# Nanobody variants against a Bacteroidales thioredoxin

The target is thiol reductase thioredoxin from Bacteroidales, possibly a single domain of it: MESSIKFTPESWEHFVTQNDAVLLYLYNTGCDICNTLRPKVKALVEQKFPKIKLVIINATDNLEFAAQIRMLSVPGIILYMEGKEMFRANGLIALSDFELKIRRPYEMMFE

The starting nanobody, numbered sequentially along its chain, is: QVQLQESGGGLVQAGGSLRLSCAASGNINGNDAKGWYRQAPGKEREFVAAITGGGTAAYADSVKGRFTISRDNAKNTVYLQMNSLKPEDTAVYYCASSQPDYWGQGTQVTVSS

Modelled complex:
């Protein structure tokens, strides 16, 4: 269950270094935009970027983690590849712009 | 443009208190969270406290029980009440927005022994 995962800064660093590509999606239950965008991000990853591991975390239940990575607003999205942050975004993001930001790093790594 | 302005720093004796303020202006998202971070000379910037738009707070272990973060959304202002100050709390304190490039200019807090 994605919503019950708890990370410390150390366990998160370990997790992103153990996986080729990780997309972090931060939300909370009081964020209507997050709840609308969440299934669309999931579908995008599953359909177009299947080698990315999607991690979905409730930021309110993980406020210290969110603060440590400096992603205090939701929705928050961070792409990691080979343990390194490639880009991040928060707030109102058009999904097509987001797809474009994932596509180039993804193609460089997996194609 | 988003501007963050910290104030309330100064020199205080150990055991004393200070209240920092962070006033935000410009195009601030009403749901955005804010945080306080600090940097002592020769050290990396570290997390101190954060507060959501709804008022839920989190603290670094080193300040729990001594520091309190709060917000007044009508004034677009976040506060850090710092009690029982110790010399190791000496640092420049920065207010940060959730968006990556928004830091305040910092306010110096110096705690004398």

All structures and binding changes here are computed predictions, not lab measurements.

## 1. N31D

With N31D introduced, predicted affinity for the target holds steady. The binder's Asn31, in CDR1, has no lasting target contact, while aspartate accepts a hydrogen bond from target Asn28. That bond may only repay the cost of taking water away from a charged group. The starting design remains the template.

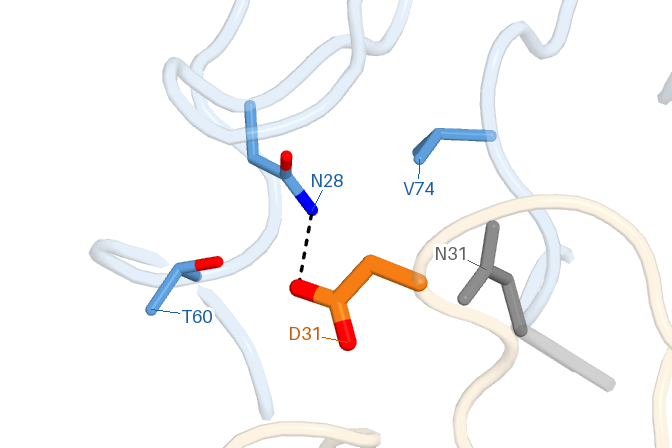
N31D near target Asn28, Thr60 and Val74, with the old side chain gray, the new one orange and target residues blue. Here and below, any dashes link polar atoms that lie close in one sampled model; the description keeps to bonds found in a majority of the models.

## 2. Y59H

With Y59H, modelled binding is about the same. Either ring at this CDR2 position only grazes target Glu64, so little seems to depend on it. The binder's Tyr37 picks up packing against target Ala67 without apparent benefit, and the template stays.

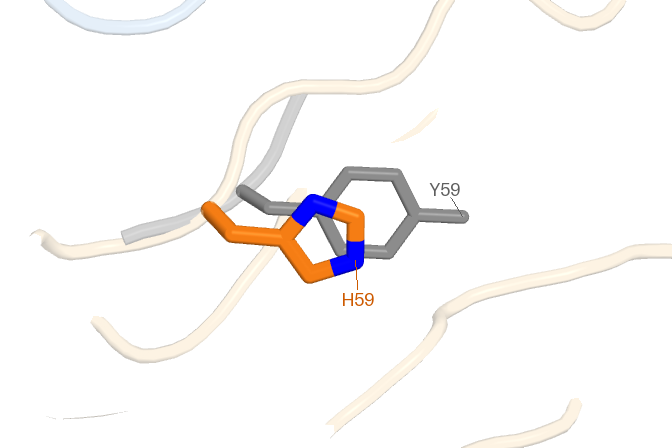
Y59H, with no target residue near enough to draw.

## 3. A57T+Q99Y

The predicted outcome for A57T+Q99Y, compared with the template, is a gain. In CDR3, Gln99 only brushes target Asn90, whereas tyrosine packs against Arg88 on a target strand. An aromatic face suits arginine's long, flat-tipped side chain. In CDR2, Thr57 skims target Leu63 just as alanine does.

The binder's Ala33 also gains a backbone-to-backbone hydrogen bond with target Leu72, and its Tyr37 packs on target Ala67. Tyrosine looks the likelier contributor, though neither replacement is tested alone. Both enter the template.

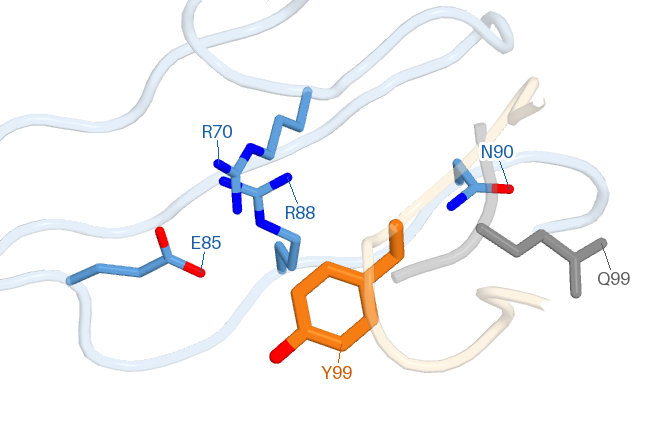
Q99Y with target Arg70, Glu85, Arg88 and Asn90.

## 4. A33L+Y99Q+P100D

Predicted affinity for the A33L+Y99Q+P100D variant goes down. Leucine at CDR1 position 33 reaches target Ala59 and Leu63 as well as Leu72, but the backbone bond to Leu72 disappears. In CDR3, Tyr99 packs on target Arg88 and Pro100 on target Arg70, while their polar replacements hold no stable contact. The extra nonpolar packing probably cannot cover these losses, and the template is retained.

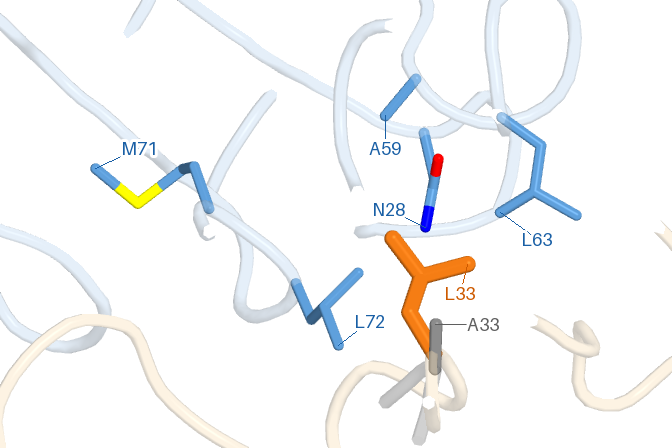
A33L with target Asn28, Ala59, Leu63, Met71 and Leu72.

## 5. A50S+Y59S+P100T

The A50S+Y59S+P100T variant is predicted to be a far worse binder than the template, with no reliable docked arrangement. In the template, CDR2's Ala50 rests on target Leu63, Tyr59 grazes target Glu64, and Pro100 lies against target Arg70. A hydroxyl may be unwelcome beside leucine, and losing proline may loosen CDR3, but the causes cannot be separated. The variant is dropped.

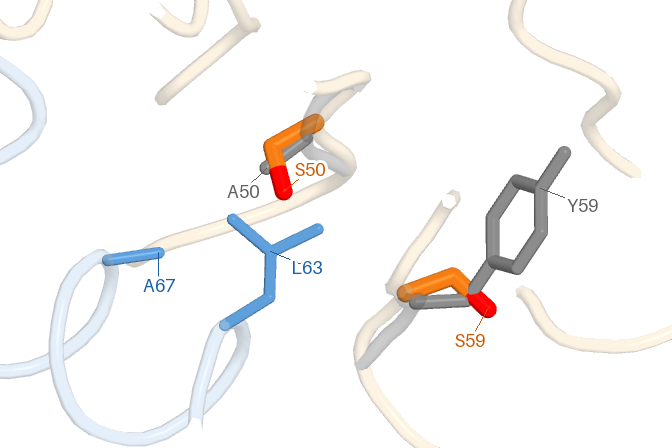
A50S and Y59S, overlaid on the earlier design's pose, with target Leu63 and Ala67.

## 6. A33T+I51L

With A33T+I51L introduced, computed affinity falls. Threonine only brushes target Leu63 and Leu72, giving up alanine's packing and backbone bond with Leu72. In CDR2, Leu51 loses isoleucine's faint contact with target Leu63.

The binder also shifts, and its framework residues Tyr37, Phe47 and Trp103 lose packing on target Ala67, Glu64 and Arg70, respectively. A branched side chain at 33 may disturb a close fit, though Leu51 could share the blame. Neither is kept.

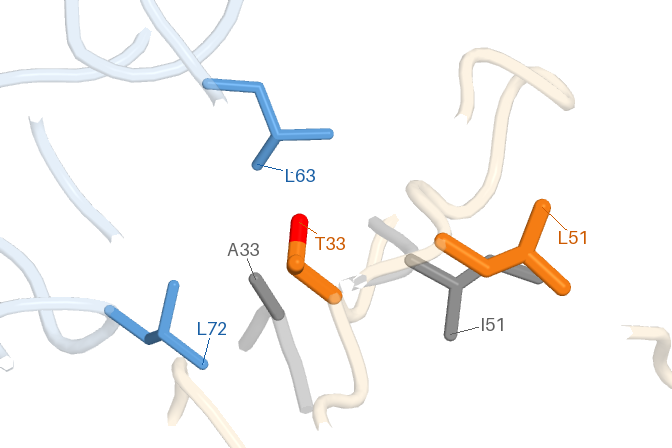
A33T and I51L with target Leu63 and Leu72.

## 7. T52Y+S97F

With T52Y+S97F, predicted binding weakens sharply, and no convincing complex forms. In the template, CDR2's Thr52 packs on target Leu63, and CDR3's Ser97 shares a backbone hydrogen bond with target Ser73. Rigid aromatic rings may be hard to fit at one or both sites. The template stands.

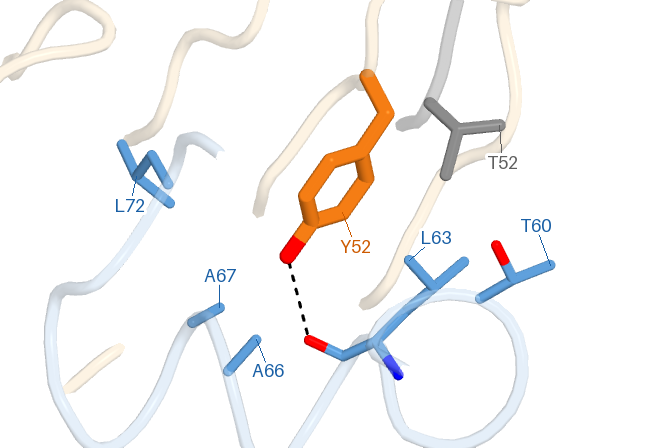
T52Y with target Thr60, Leu63, Ala66, Ala67 and Leu72.

## 8. A50M+A96I+Y99Q

The modelled outcome for A50M+A96I+Y99Q is a large loss, again without a trustworthy pose. The template's Ala50 packs on target Leu63, and its Ala96, in CDR3, lightly touches target Leu72. Enlarging both could crowd these leucines, while glutamine removes the ring that meets target Arg88. None of the three is carried forward.

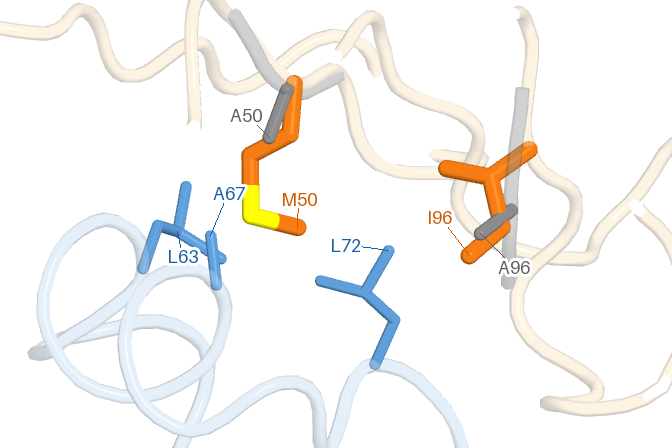
A50M and A96I with target Leu63, Ala67 and Leu72.

## 9. A58L+S97A

Predicted affinity for the A58L+S97A variant drops steeply, and its placement on the target is uncertain. CDR2's Ala58 sits against Leu63 and Glu64 on a target helix, where leucine may be too big. Ser97 bonds to target Ser73 through its backbone, which alanine could also do, so crowding at 58 is the simpler, though unproven, explanation. The template is unchanged.

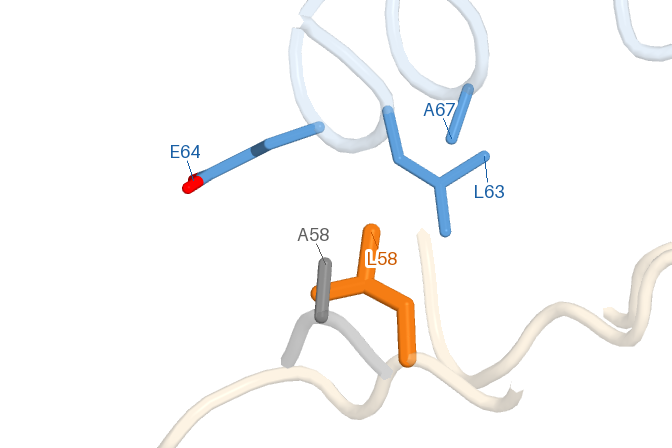
A58L with target Leu63, Glu64 and Ala67.

## 10. N31D+S97R

The N31D+S97R variant is expected to bind about as well as the template. Asn31 just grazes target Asn28 and Gly30, whereas aspartate bonds to Asn28 and packs against it and Val74. Arg97 still bonds to target Ser73, but its backbone now pairs with target Leu72, and the binder's Ala33 loses its own bond to that residue.

The binder's Asn29 and Tyr99 add packing on target Leu92 and Arg70, respectively. Position 97 can evidently take a long, flexible side chain, but the new contacts bring no net benefit and the template stays.

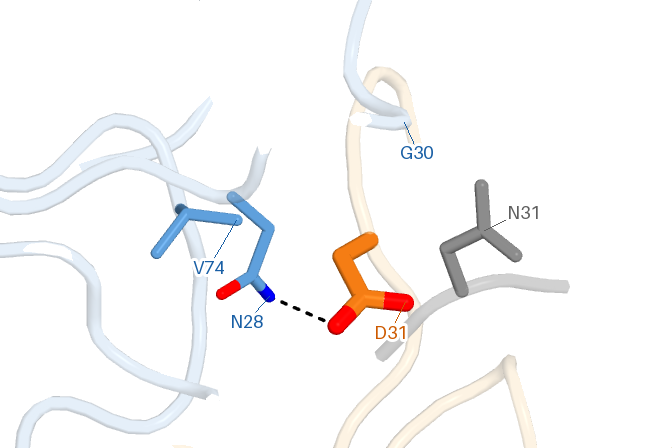
N31D with target Asn28, Gly30 and Val74.

## 11. S98G

With S98G introduced, predicted affinity rises. In the template, CDR3's Ser98 lightly touches target Arg70, Ser73 and Asn90, and glycine is just as lightly engaged with Leu72, Ser73 and Asn90. The neighboring Tyr99, however, now packs on target Asn90. Glycine's small size and backbone freedom may let the loop settle more comfortably.

The gain comes even though the binder's Tyr37 loses packing on target Ala67 and its Asp61 approaches the like-charged target Glu64. This variant becomes the template.

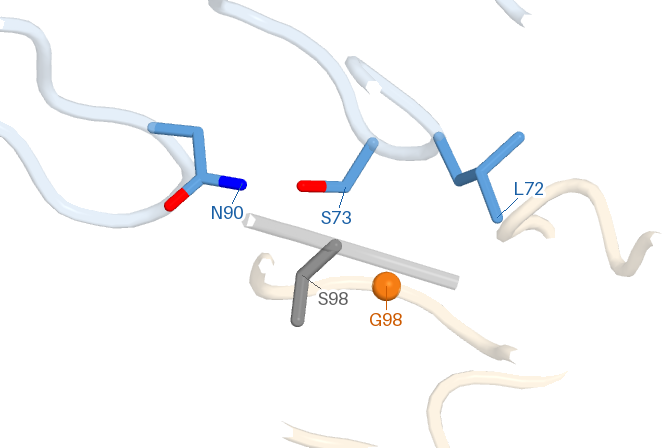
S98G with target Leu72, Ser73 and Asn90.

## 12. G35I+Y99F

With G35I+Y99F, modelled binding weakens greatly. CDR1's Gly35 only skims target Leu72, while isoleucine packs on Leu72 and Ala67. Yet the binder's Ala33 loses its backbone bond to Leu72, and Phe99 merely brushes target Ser73 where tyrosine packs on Asn90 and Gly91.

Easing the charge repulsion between binder Asp61 and target Glu64 does not compensate. Isoleucine may wedge the surfaces apart, or tyrosine's hydroxyl may help position the ring. Both replacements are discarded.

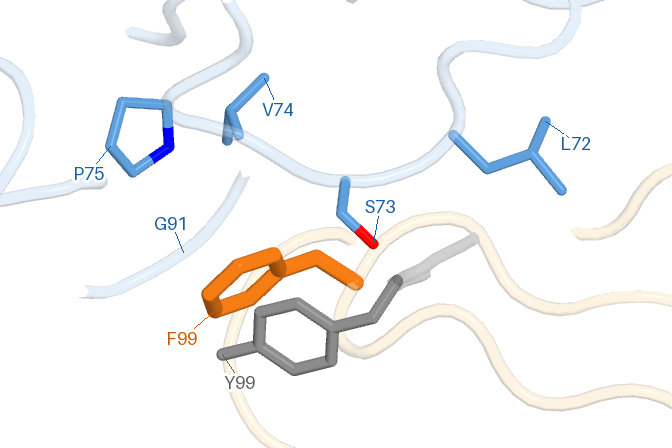
Y99F, with the old binder overlaid on the new pose, near target Leu72, Ser73, Val74, Pro75 and Gly91.

## 13. D32A

The predicted outcome for D32A is a loss against the template. CDR1's Asp32 packs on target Ser73, and alanine keeps no steady contact. The bond between binder Ala33 and target Leu72 also goes, as does the packing of binder Thr56 on target Thr60. In this template, aspartate seems to help seat CDR1, and it stays.

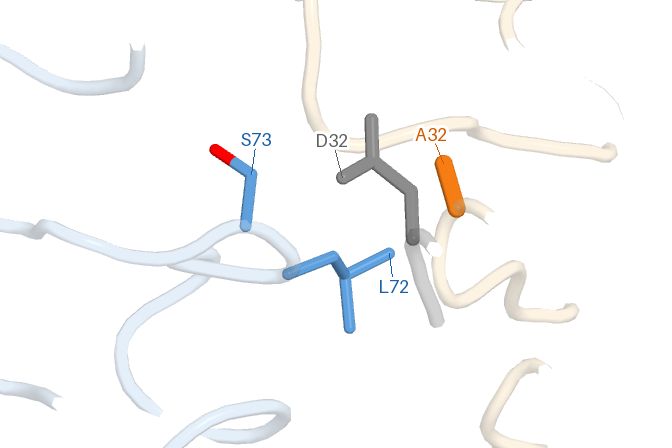
D32A with target Leu72 and Ser73.

## 14. G35L+G98W

Computed affinity for the G35L+G98W variant falls a long way, with no dependable pose. Both template glycines lie close to target Leu72, and Gly98 also skims target Ser73 and Asn90. Their light contacts probably reflect a close approach with little room for bulky side chains. The template is retained.

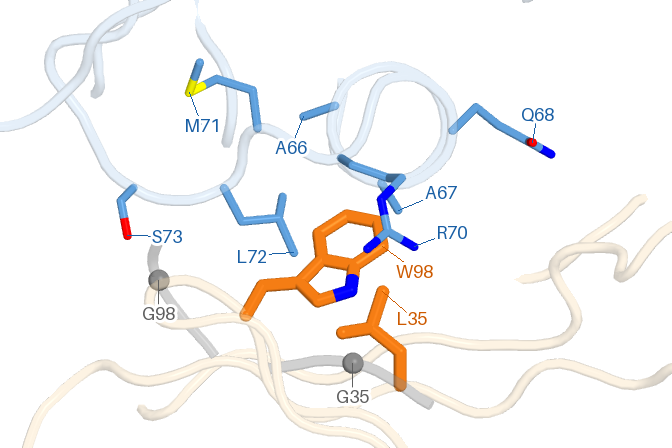
G98W and G35L with target Ala66, Ala67, Gln68, Arg70, Met71, Leu72 and Ser73.

## 15. D32A+G53Y+D101P

The D32A+G53Y+D101P variant is predicted to be a better binder than the template. Ala32 trades aspartate's packing on target Ser73 for light contact with Leu72 and Ser73. CDR2 position 53 has no stable target contact as glycine or tyrosine. In CDR3, Pro101 brushes target Arg70 and Leu72, where aspartate has no steady partner.

The clearest change is at the binder's Tyr99, which gains packing on target Met71 and Arg88, plus a hydrogen bond to the Arg88 backbone. Proline may hold CDR3 in a shape that presents this ring well. Since D32A alone is unfavorable, the benefit presumably depends on one or both of its companions. All three enter the template.

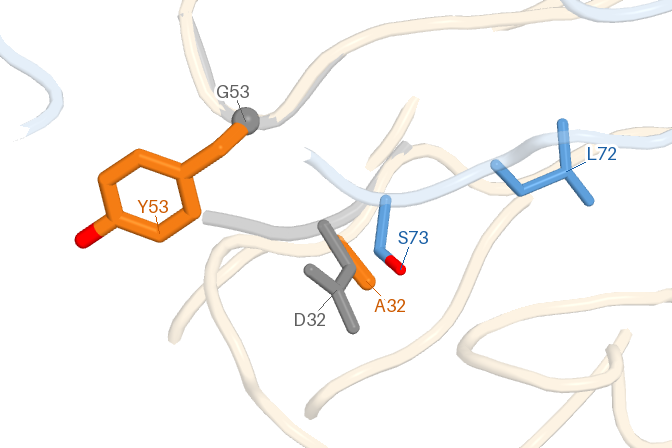
D32A and G53Y with target Leu72 and Ser73.

## 16. G30R

With G30R introduced, predicted affinity holds steady. Neither glycine nor arginine at this CDR1 position keeps contact with the target, so the added charge probably stays in solvent. The template keeps glycine.

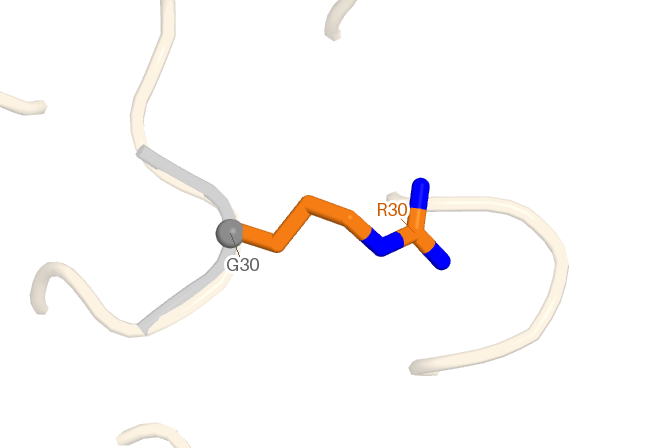
G30R, with no target residue within drawing range.

## What the predictions favor

The best design is variant 15, carrying D32A+G53Y+A57T+S98G+Q99Y+D101P. It has a confidently modelled interface and is predicted to bind far better than the starting nanobody.

Its sequence is: QVQLQESGGGLVQAGGSLRLSCAASGNINGNAAKGWYRQAPGKEREFVAAITYGGTTAYADSVKGRFTISRDNAKNTVYLQMNSLKPEDTAVYYCASGYPPYWGQGTQVTVSS

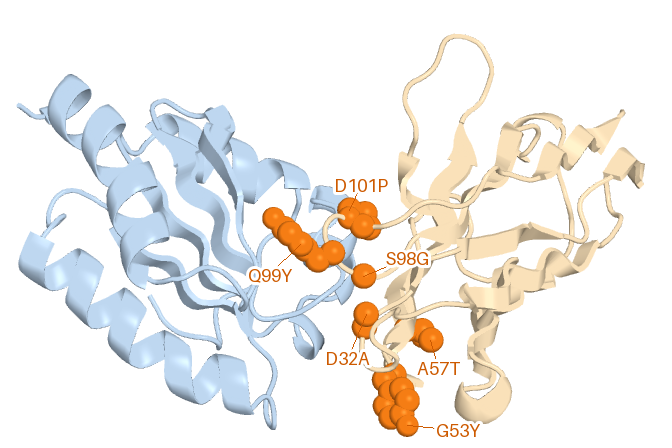
The whole final complex, with the target pale blue, the binder pale orange and side chains that differ from the start as orange spheres.

Along the target helix, the predictions favor compact CDR2 residues. The binder's Ala50, Thr52 and Ala58 cover target Leu63, and its Thr56 meets target Thr60. The framework supplies aromatic surface, with Phe47 on target Glu64, Ala67 and Gln68, and Tyr37 and Trp103 on target Arg70. Binder Tyr37 also bonds to the backbone of target Ala67, and binder Arg45 uses its backbone to bond with target Arg70.

Against the target loop containing Leu72 and Ser73, small binder residues are favored: Ala33, which packs and pairs backbones with Leu72, along with Gly35 and Gly98. Tyrosine is preferred at binder position 99, where it packs on target Met71, Arg88, Ala89 and Asn90 and bonds to the Arg88 backbone, possibly helped by nearby prolines.

The changes to avoid are added bulk at binder positions 33, 35, 50, 52, 58 and 98, and the loss of Tyr99 or Pro100, though all this evidence comes from combined replacements. D32A is unfavorable on its own, and the single replacements tried at 30, 31 and 59 offer no predicted gain.